# Nanobody substitutions at the N-terminal helix of PrtN

The target was PrtN, a protein that activates pyocin production in Pseudomonas aeruginosa. The site lay along its N-terminal helix and took in the flanking loop residues and part of a nearby helix.

Target sequence: MNTQFLLMAQYDGAAIIPLERVCADYFSHLTPEKMKMKVAAGEIDLPLVRMENSQKSARGVHLTDLANYLDERHRTAKEEHEKLMGRRTLRRAS

Starting binder, a 126-residue nanobody (VHH): QVQLQESGGGLVQAGGSLRLSCAASGNTSSISVTGWYRQAPGKERELVASILSNGISDYADSVKGRFTISRDNAKNTVYLQMNSLKPEDTAVYYCAAKVRGTSYRGILNEAFWSYWGQGTQVTVSS

Folding the sequences together gives this model.
């Protein structure tokens, strides 16, 4: 089951998901305001969509961008896990 | 506000086919996702197929290539075509539907679903 399908089901096929919902569902440790600060600082690689050109405009996340972000986080976690398991296997065999 | 009625279950020999129907009535335009679950005796319910309102679908690995989910918007009905049936496909099959905006849980969480049908028995004999 691919991430884009899961998100389409979760969010009723919405193209843009409100930032407050994304935070509640995937960044429960962050308020939307802290999320905006971390994205602006380059700490979270997730584009935020503004519905207007105002800095005070509401923010959202495009569904495809969220899917790509989640897939990248999964890929990185899997690589780190495989490195850890490889170290454990070598130690046991030695 | 939504009612789901399954039909098409029955007894079939291994290798045979059945088509299940899930007819929806009431506020059917509010449905964003429809799925088919099954529950064999002594087992937990499992999601076997799901379809979005735009027609995109997904399947459990155990039924891929054998089962096809489809929808007929004019009849407000979702179908599960089950081919190459095996004795392990024997179960009660339940239709479930999600209403837009009622849950932001993941599809594999049973609380995702807003409405459930009563179930239809499928029995596959060897």
């Amino acid at each position: 089951m691919n991430t884009q399908f899961l998100l389409m089901a979760q969010y009723d096929g919405a193209a843009i998901i409100p930032l407050e919902r994304v935070c509640a569902d995937y960044f429960s440790h962050l308020t939307p305001e802290k999320m905006k600060m971390k994205v602006a600082a380059g700490e979270i690689d997730l584009p935020l969509v503004r519905m207007e050109n105002s800095q005070k405009s509401a923010r959202g996340v495009h569904l495809t961008d969220l899917a790509n972000y989640l897939d990248e986080r999964h890929r990185t976690a899997k690589e780190e896990h495989e490195k850890l398991m490889g170290r454990r296997t070598l130690r046991r065999a030695s | 506000q939504v009612q789901l009625q399954e039909s098409g279950g029955g007894l079939v020999q291994a290798g045979g086919s059945l088509r299940l129907s899930c007819a929806a009535s009431g506020n059917t335009s509010s449905i964003s996702v429809t799925g088919w679950y099954r529950q064999a005796p002594g087992k937990e319910r499992e999601l076997v197929a799901s379809i979005l309102s735009n027609g995109i679908s997904d399947y459990a690995d155990s039924v891929k290539g054998r089962f096809t989910i489809s929808r007929d918007n004019a009849k407000n009905t979702v179908y599960l075509q089950m081919n190459s049936l095996k004795p392990e496909d024997t179960a009660v099959y339940y239709c479930a539907a999600k209403v837009r905006g009622t849950s932001y849980r993941g599809i594999l969480n049973e609380a995702f679903w807003s409405y459930w049908g009563q179930g239809t028995q499928v029995t596959v004999s060897s």

All structures and binding effects here were computed and would need confirming by experiment. Residues are numbered sequentially along each chain, without an antibody scheme. Each variant was built on and compared with the best design so far, called the template.

In the starting model, Leu52, Ile56 and Asp58 of the binder's CDR2 gathered around target Phe5, while binder Val33, Leu52, Ile107 and Phe112 surrounded target Ala9. Target Asp12 formed a salt bridge with binder Lys98 and hydrogen bonds with binder Ser32, Arg100 and Gly101. Binder Tyr104 lay against target Tyr11 and Arg21.

## CDR3 along the helix face

The first substitution was I107P, and its predicted effect was a tighter hold on the target. Isoleucine had rested on target Ala9, and proline kept that contact while also reaching Leu6. Elsewhere, binder Leu47 and Ser50 met target Met1, and binder Asp58 gained a hydrogen bond to the backbone of target Asn2. Proline restricts the backbone, so it may have settled CDR3 in a shape that suited the helix. This variant became the template.

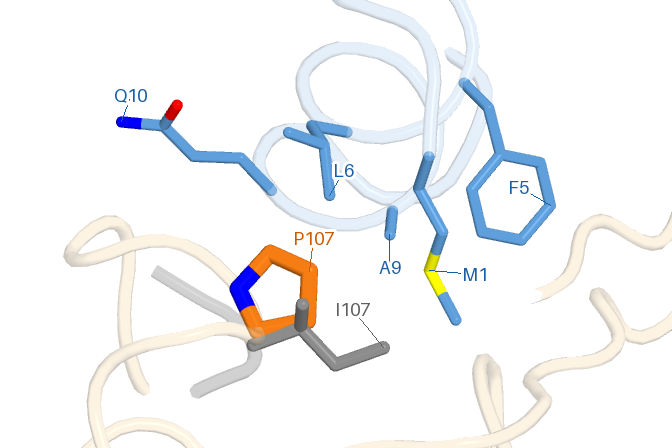
I107P beside target Met1, Phe5, Leu6, Ala9 and Gln10, with the old side chain gray, the new one orange and target residues blue. Only one of the repeated predictions is pictured each time, with dashes for its possible hydrogen bonds; only those that persist from model to model count as bonds in the text.

The binder bearing R100V, G106F and F112L was predicted to stick far worse than the template. Arg100 had leaned on target Asp12, Gly106 had grazed target Gln10, and Phe112 had covered target Ala9. The variant could not be placed reliably on the target, and no single substitution could be blamed. None was kept.

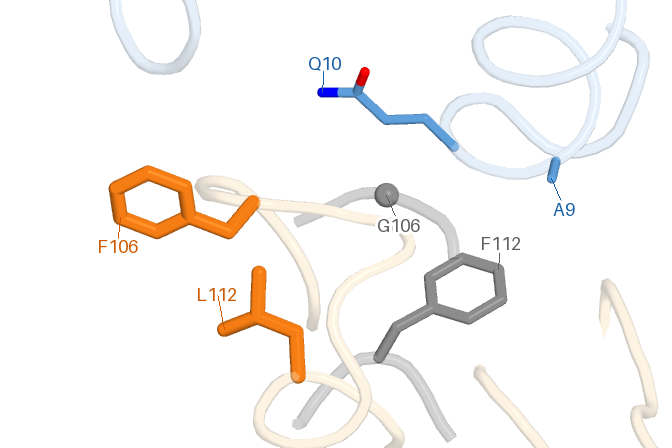
F112L and G106F with target Ala9 and Gln10.

Once L108Y was introduced, the nanobody became a much weaker binder in the prediction. Tyrosine lay on target Leu6 as leucine had, but binder Leu47, Ser50 and Asp58 all lost their packing against target Met1. In this template, the larger ring may have shifted the binder away from the target's N-terminus. The variant was set aside.

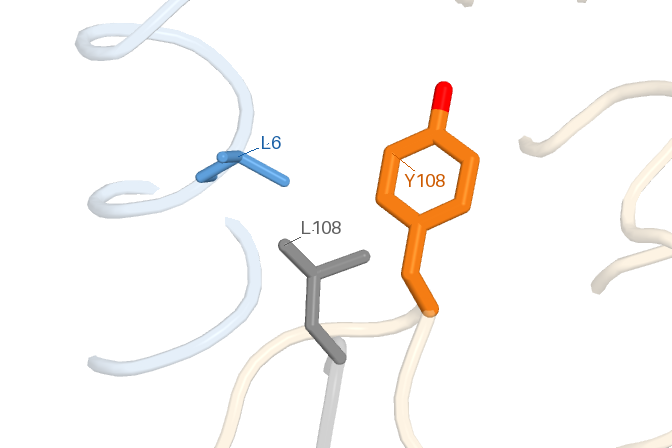
L108Y with target Leu6.

## The surface around target Phe5, Leu6 and Ala9

In the presence of I56T, G106L and L108Y, modelled binding appeared enhanced. Thr56 preserved isoleucine's contacts with target Phe5 and Met8. Leu106 settled against target Leu6 and Gln10, where glycine had only skimmed Gln10. Tyr108 stayed on target Leu6 and now hydrogen-bonded to the backbone of target Met1. Binder Lys98 gained hydrogen bonds to the backbone of target Ala9 and Gln10, although binder Tyr104 stopped packing against Gln10.

All three substitutions entered the template. Since L108Y alone had fared badly, its effect probably depended on one or both companions, whose contributions could not be separated.

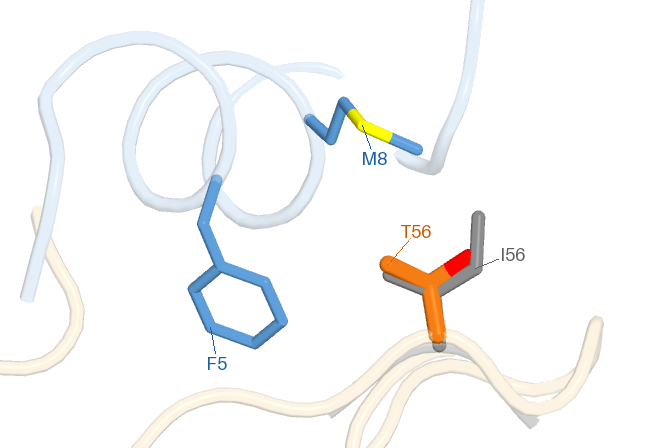
I56T with target Phe5 and Met8.

The V33T variant was expected to bind about on par with the template. Valine in CDR1 had sat against target Ala9, whereas the similarly shaped but more polar threonine hardly reached it. That contact seemed to contribute little, and the template kept Val33.

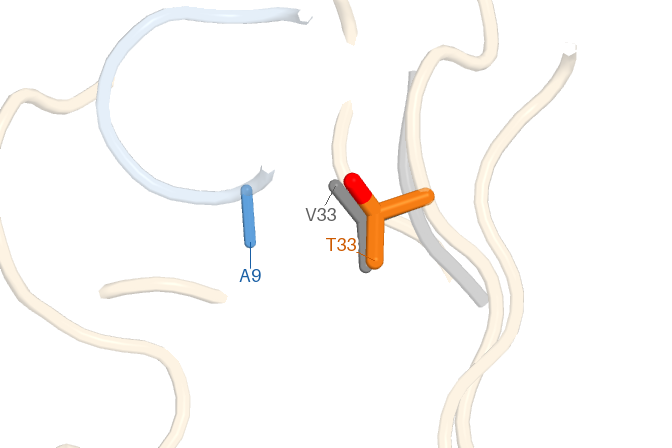
V33T with target Ala9.

The next change combined L52F, Y104F and L106Y, and the computed hold was far looser. Leu52 had spanned target Phe5, Met8 and Ala9, Tyr104 had engaged target Gln10, Tyr11 and Arg21, and Leu106 had covered target Leu6 and Gln10. No dependable model of the complex emerged. Aromatic rings in place of the leucines might have crowded the helix, but the missing hydroxyl at binder position 104 could also have mattered. The template stood.

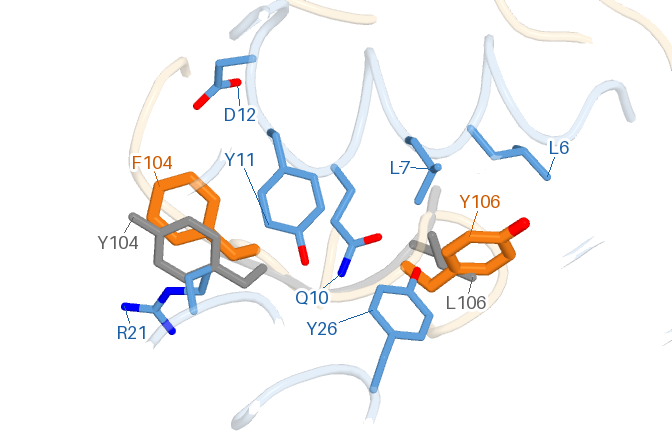
Y104F and L106Y with target residues including Leu6, Gln10, Tyr11, Arg21 and Tyr26.

The binder bearing S50L, L52T and G101L was predicted to stick much worse than the template and was dropped. Ser50 had touched target Met1 and Phe5, Leu52 had covered the adjoining hydrophobic patch, and the Gly101 backbone had hydrogen-bonded to target Asp12. The variant's placement was too uncertain to reveal new contacts. Crowding, reduced hydrophobic cover and the loss of glycine's flexibility were all possible causes.

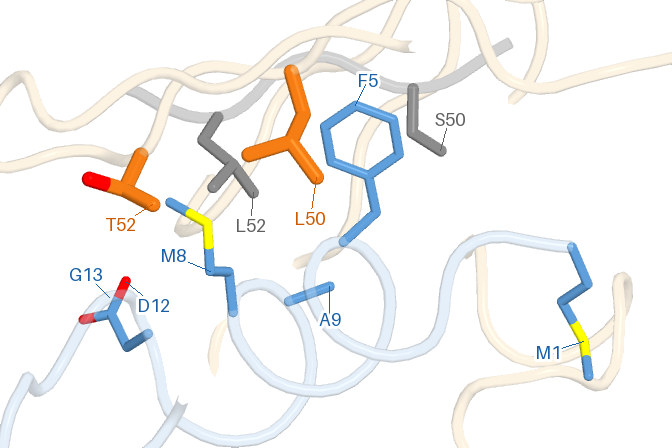
L52T and S50L with target residues including Met1, Phe5, Met8 and Ala9.

## The middle of CDR3 near target Gln10

Once Y104K was introduced, the nanobody became a weaker binder in the model. Tyrosine had rested against target Tyr11 and Arg21 while its backbone hydrogen-bonded to target Gln10. Lysine only brushed target Gln10, Arg21 and Asp25. A positive charge near that aspartate apparently did not make up for the ring's broad surface, and Tyr104 stayed.

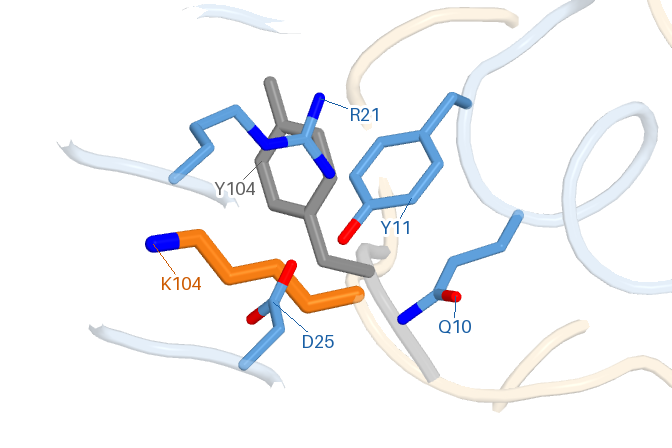
Y104K with target Gln10, Tyr11, Arg21 and Asp25.

In the presence of L106F, predicted binding appeared diminished. Phenylalanine retained leucine's contacts with target Leu6 and Gln10 and added target Tyr26, so the contacts did not explain the decline. Reaching more of the target was no guarantee of a better fit, and the template kept Leu106.

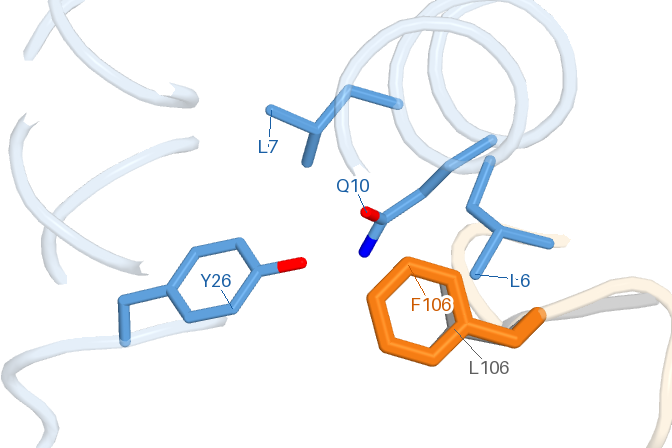
L106F with target Leu6, Leu7, Gln10 and Tyr26.

The S103N variant was expected to show stronger binding than the template. Both serine and asparagine made only glancing contact with target Gln10, and binder Lys98 lost its hydrogen bond to the backbone of target Ala9. Nothing in the contacts accounted for the gain, though asparagine may have favored the bound shape of the loop. The substitution was carried forward.

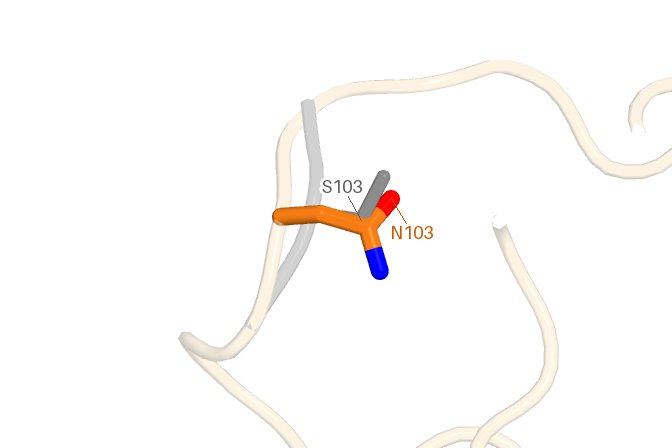
S103N, with no target residue near enough to be drawn.

## CDR2 and CDR3 around the helix

The substitutions L106P, Y108F and F112V came together, and the predicted hold was far looser. Leu106 had lain on target Leu6 and Gln10, Tyr108 had bridged target Met1 and Leu6, and Phe112 had met target Ala9. No trustworthy bound arrangement was found. The set constrained the backbone, removed a hydroxyl and shrank a hydrophobic side chain, any of which might have hurt. It was not adopted.

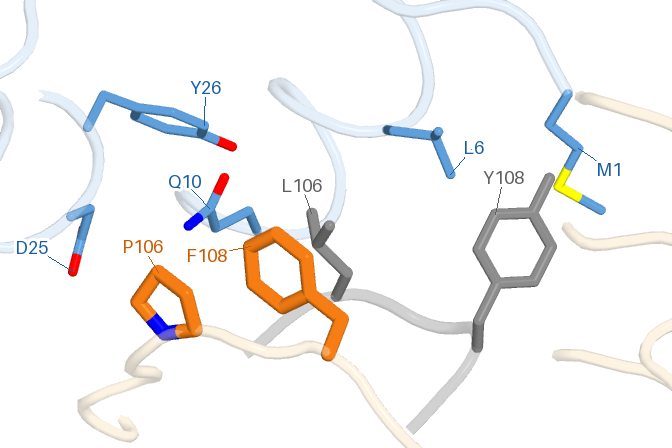
Y108F and L106P laid onto the earlier design's pose, with target Met1, Leu6, Gln10, Asp25 and Tyr26.

The binder bearing L52H was computed to stick far worse than the template. Leucine had contacted target Phe5, Met8 and Ala9, but histidine held only Met8. Binder Ser50 left target Met1 as binder Tyr108 gained packing there, and binder Asp58 exchanged a hydrogen bond to target Asn2 for simple contact. A polar ring seemed poorly suited to this hydrophobic patch, and Leu52 remained.

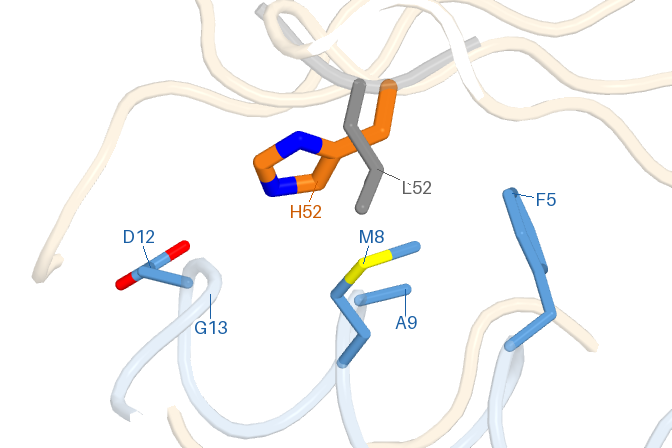
L52H with target Phe5, Met8, Ala9, Asp12 and Gly13.

Once N103L was introduced, the nanobody became a far weaker predicted binder. Asparagine had scarcely met target Gln10, yet the leucine variant had no reliable placement. The two side chains are similar in size, so polarity or backbone preference may have mattered more than direct contact. Asn103 was retained.

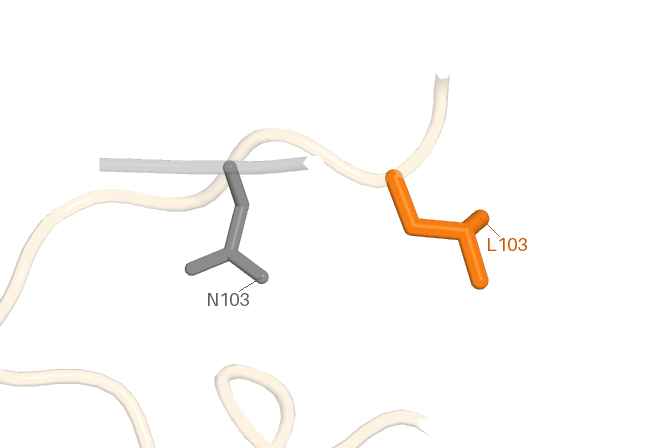
N103L laid onto the earlier design's pose, with no target residue near enough to be drawn.

In the presence of T56Q, G101R and F112M, computed binding appeared greatly diminished. Thr56 had adjoined target Phe5 and Met8, Gly101 had bonded to target Asp12, and Phe112 had covered target Ala9. The modelled complex was too uncertain to show what replaced these contacts or which substitution was responsible. The template was unchanged.

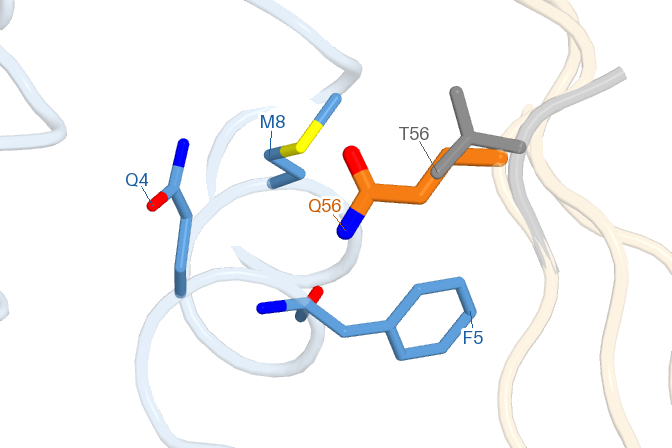
T56Q laid onto the earlier design's pose, with target Gln4, Phe5 and Met8.

The variant with S50L, N103Q and Y108F was expected to bind much more weakly than the template. Leu50 kept serine's contacts with target Met1 and Phe5, and Gln103 remained at the fringe of target Gln10. Phe108 stayed on target Leu6 but, lacking the hydroxyl, lost the hydrogen bond to the Met1 backbone. Binder Asp58 also lost a hydrogen bond to target Asn2, and binder Pro107 came off target Ala9. A loosened grip on the N-terminus was plausible, although no substitution was isolated. None was carried forward.

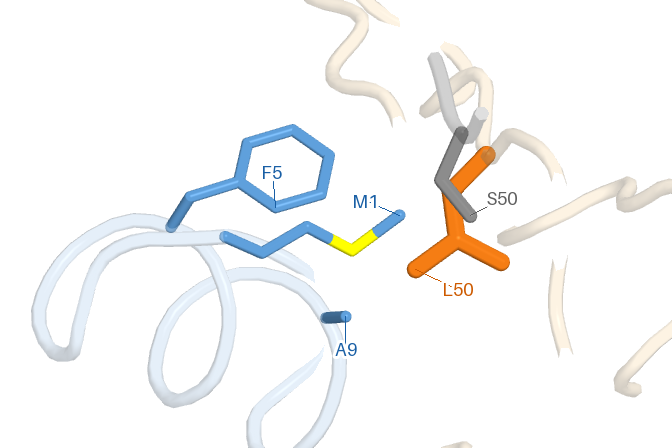
S50L with target Met1, Phe5 and Ala9.

## The end of the helix at target Tyr11 and Asp12

The next substitution was Y104H, and its modelled effect was a looser hold. Histidine reproduced tyrosine's backbone hydrogen bond to target Gln10 and its contacts with target Tyr11 and Arg21, so no lost partner explained the result. Taken with Y104K, it suggested that the larger ring fitted this surface better. Tyr104 was kept.

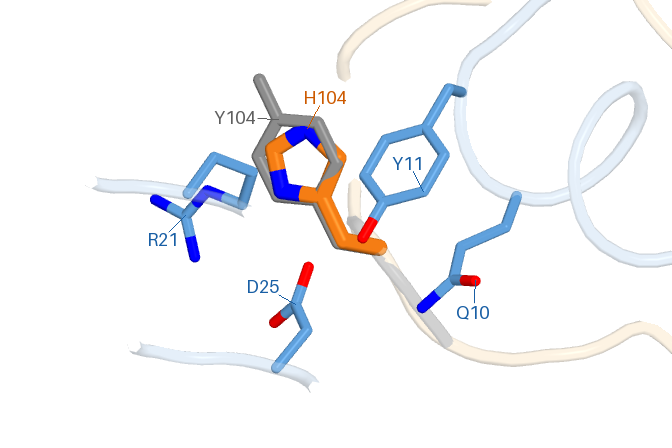
Y104H with target Gln10, Tyr11, Arg21 and Asp25.

The binder bearing G101R was predicted to stick far worse than the template and was discarded. Glycine had bonded to target Asp12 through its backbone, and arginine gave no credible complex despite its complementary charge. Every variant that replaced Gly101 fared similarly, and here that replacement alone sufficed. The loop may have needed glycine's small size or unusual backbone angles.

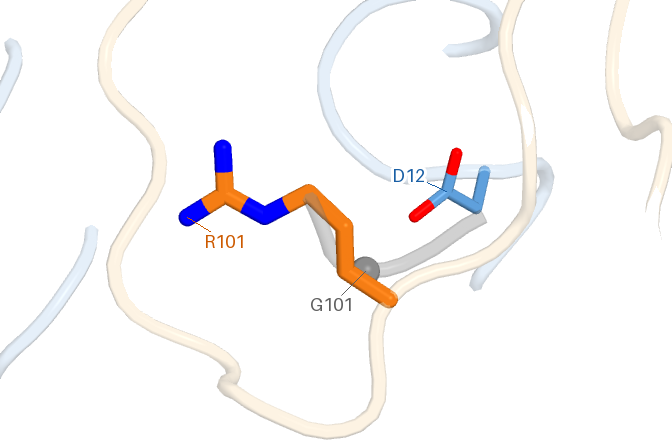
G101R laid onto the earlier design's pose, with target Asp12.

Once S32R was introduced, the nanobody became a much weaker binder in the prediction. Serine in CDR1 had nestled against target Asp12 and hydrogen-bonded to it, whereas arginine made only marginal contact. Binder Ser50 and Thr56 lost target Met1 and Met8, respectively, and binder Asp58 lost a hydrogen bond to target Asn2. The long side chain probably disturbed the seating of the whole binder, and Ser32 stayed.

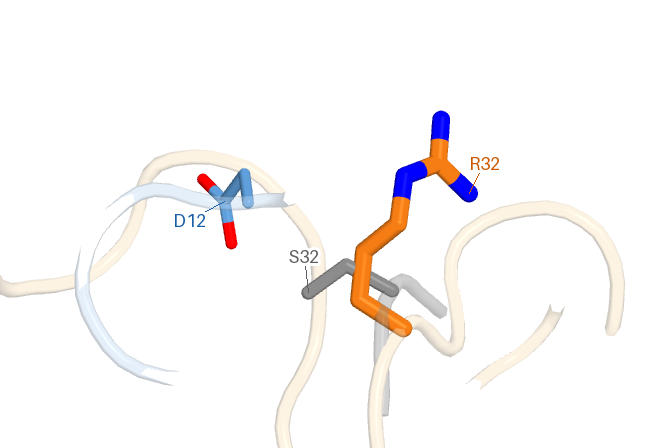
S32R with target Asp12.

## The whole interface

The best design overall carried I56T, S103N, G106L, I107P and L108Y. It was predicted to bind far better than the starting nanobody, and its interface was modelled with confidence.

Final sequence: QVQLQESGGGLVQAGGSLRLSCAASGNTSSISVTGWYRQAPGKERELVASILSNGTSDYADSVKGRFTISRDNAKNTVYLQMNSLKPEDTAVYYCAAKVRGTNYRLPYNEAFWSYWGQGTQVTVSS

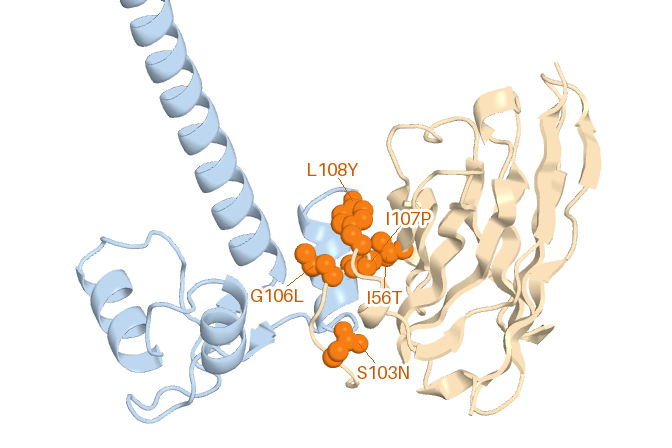
The final complex, with the target pale blue, the binder pale orange and the side chains that differ from the start as orange spheres.

The predictions favored close hydrophobic cover of target Phe5, Leu6, Met8 and Ala9, with the clearest support for leucine at binder positions 52 and 106 and proline at 107. Binder Thr56 and Phe112 completed that cover but were never varied alone, while position 33 tolerated threonine. At the target's N-terminus, the favored design made hydrogen bonds through binder Asp58 and Tyr108, the tyrosine being accepted only alongside Thr56 and Leu106.

Around target Asp12, the models preferred the binder's small Ser32 and Gly101, together with the Lys98 salt bridge. They also preferred tyrosine at binder position 104, against target Tyr11 and Arg21, and asparagine at 103 despite its minimal contact. The binder choices they argued against were arginine at 32 or 101, histidine at 52, leucine at 103, lysine or histidine at 104, and phenylalanine at 106.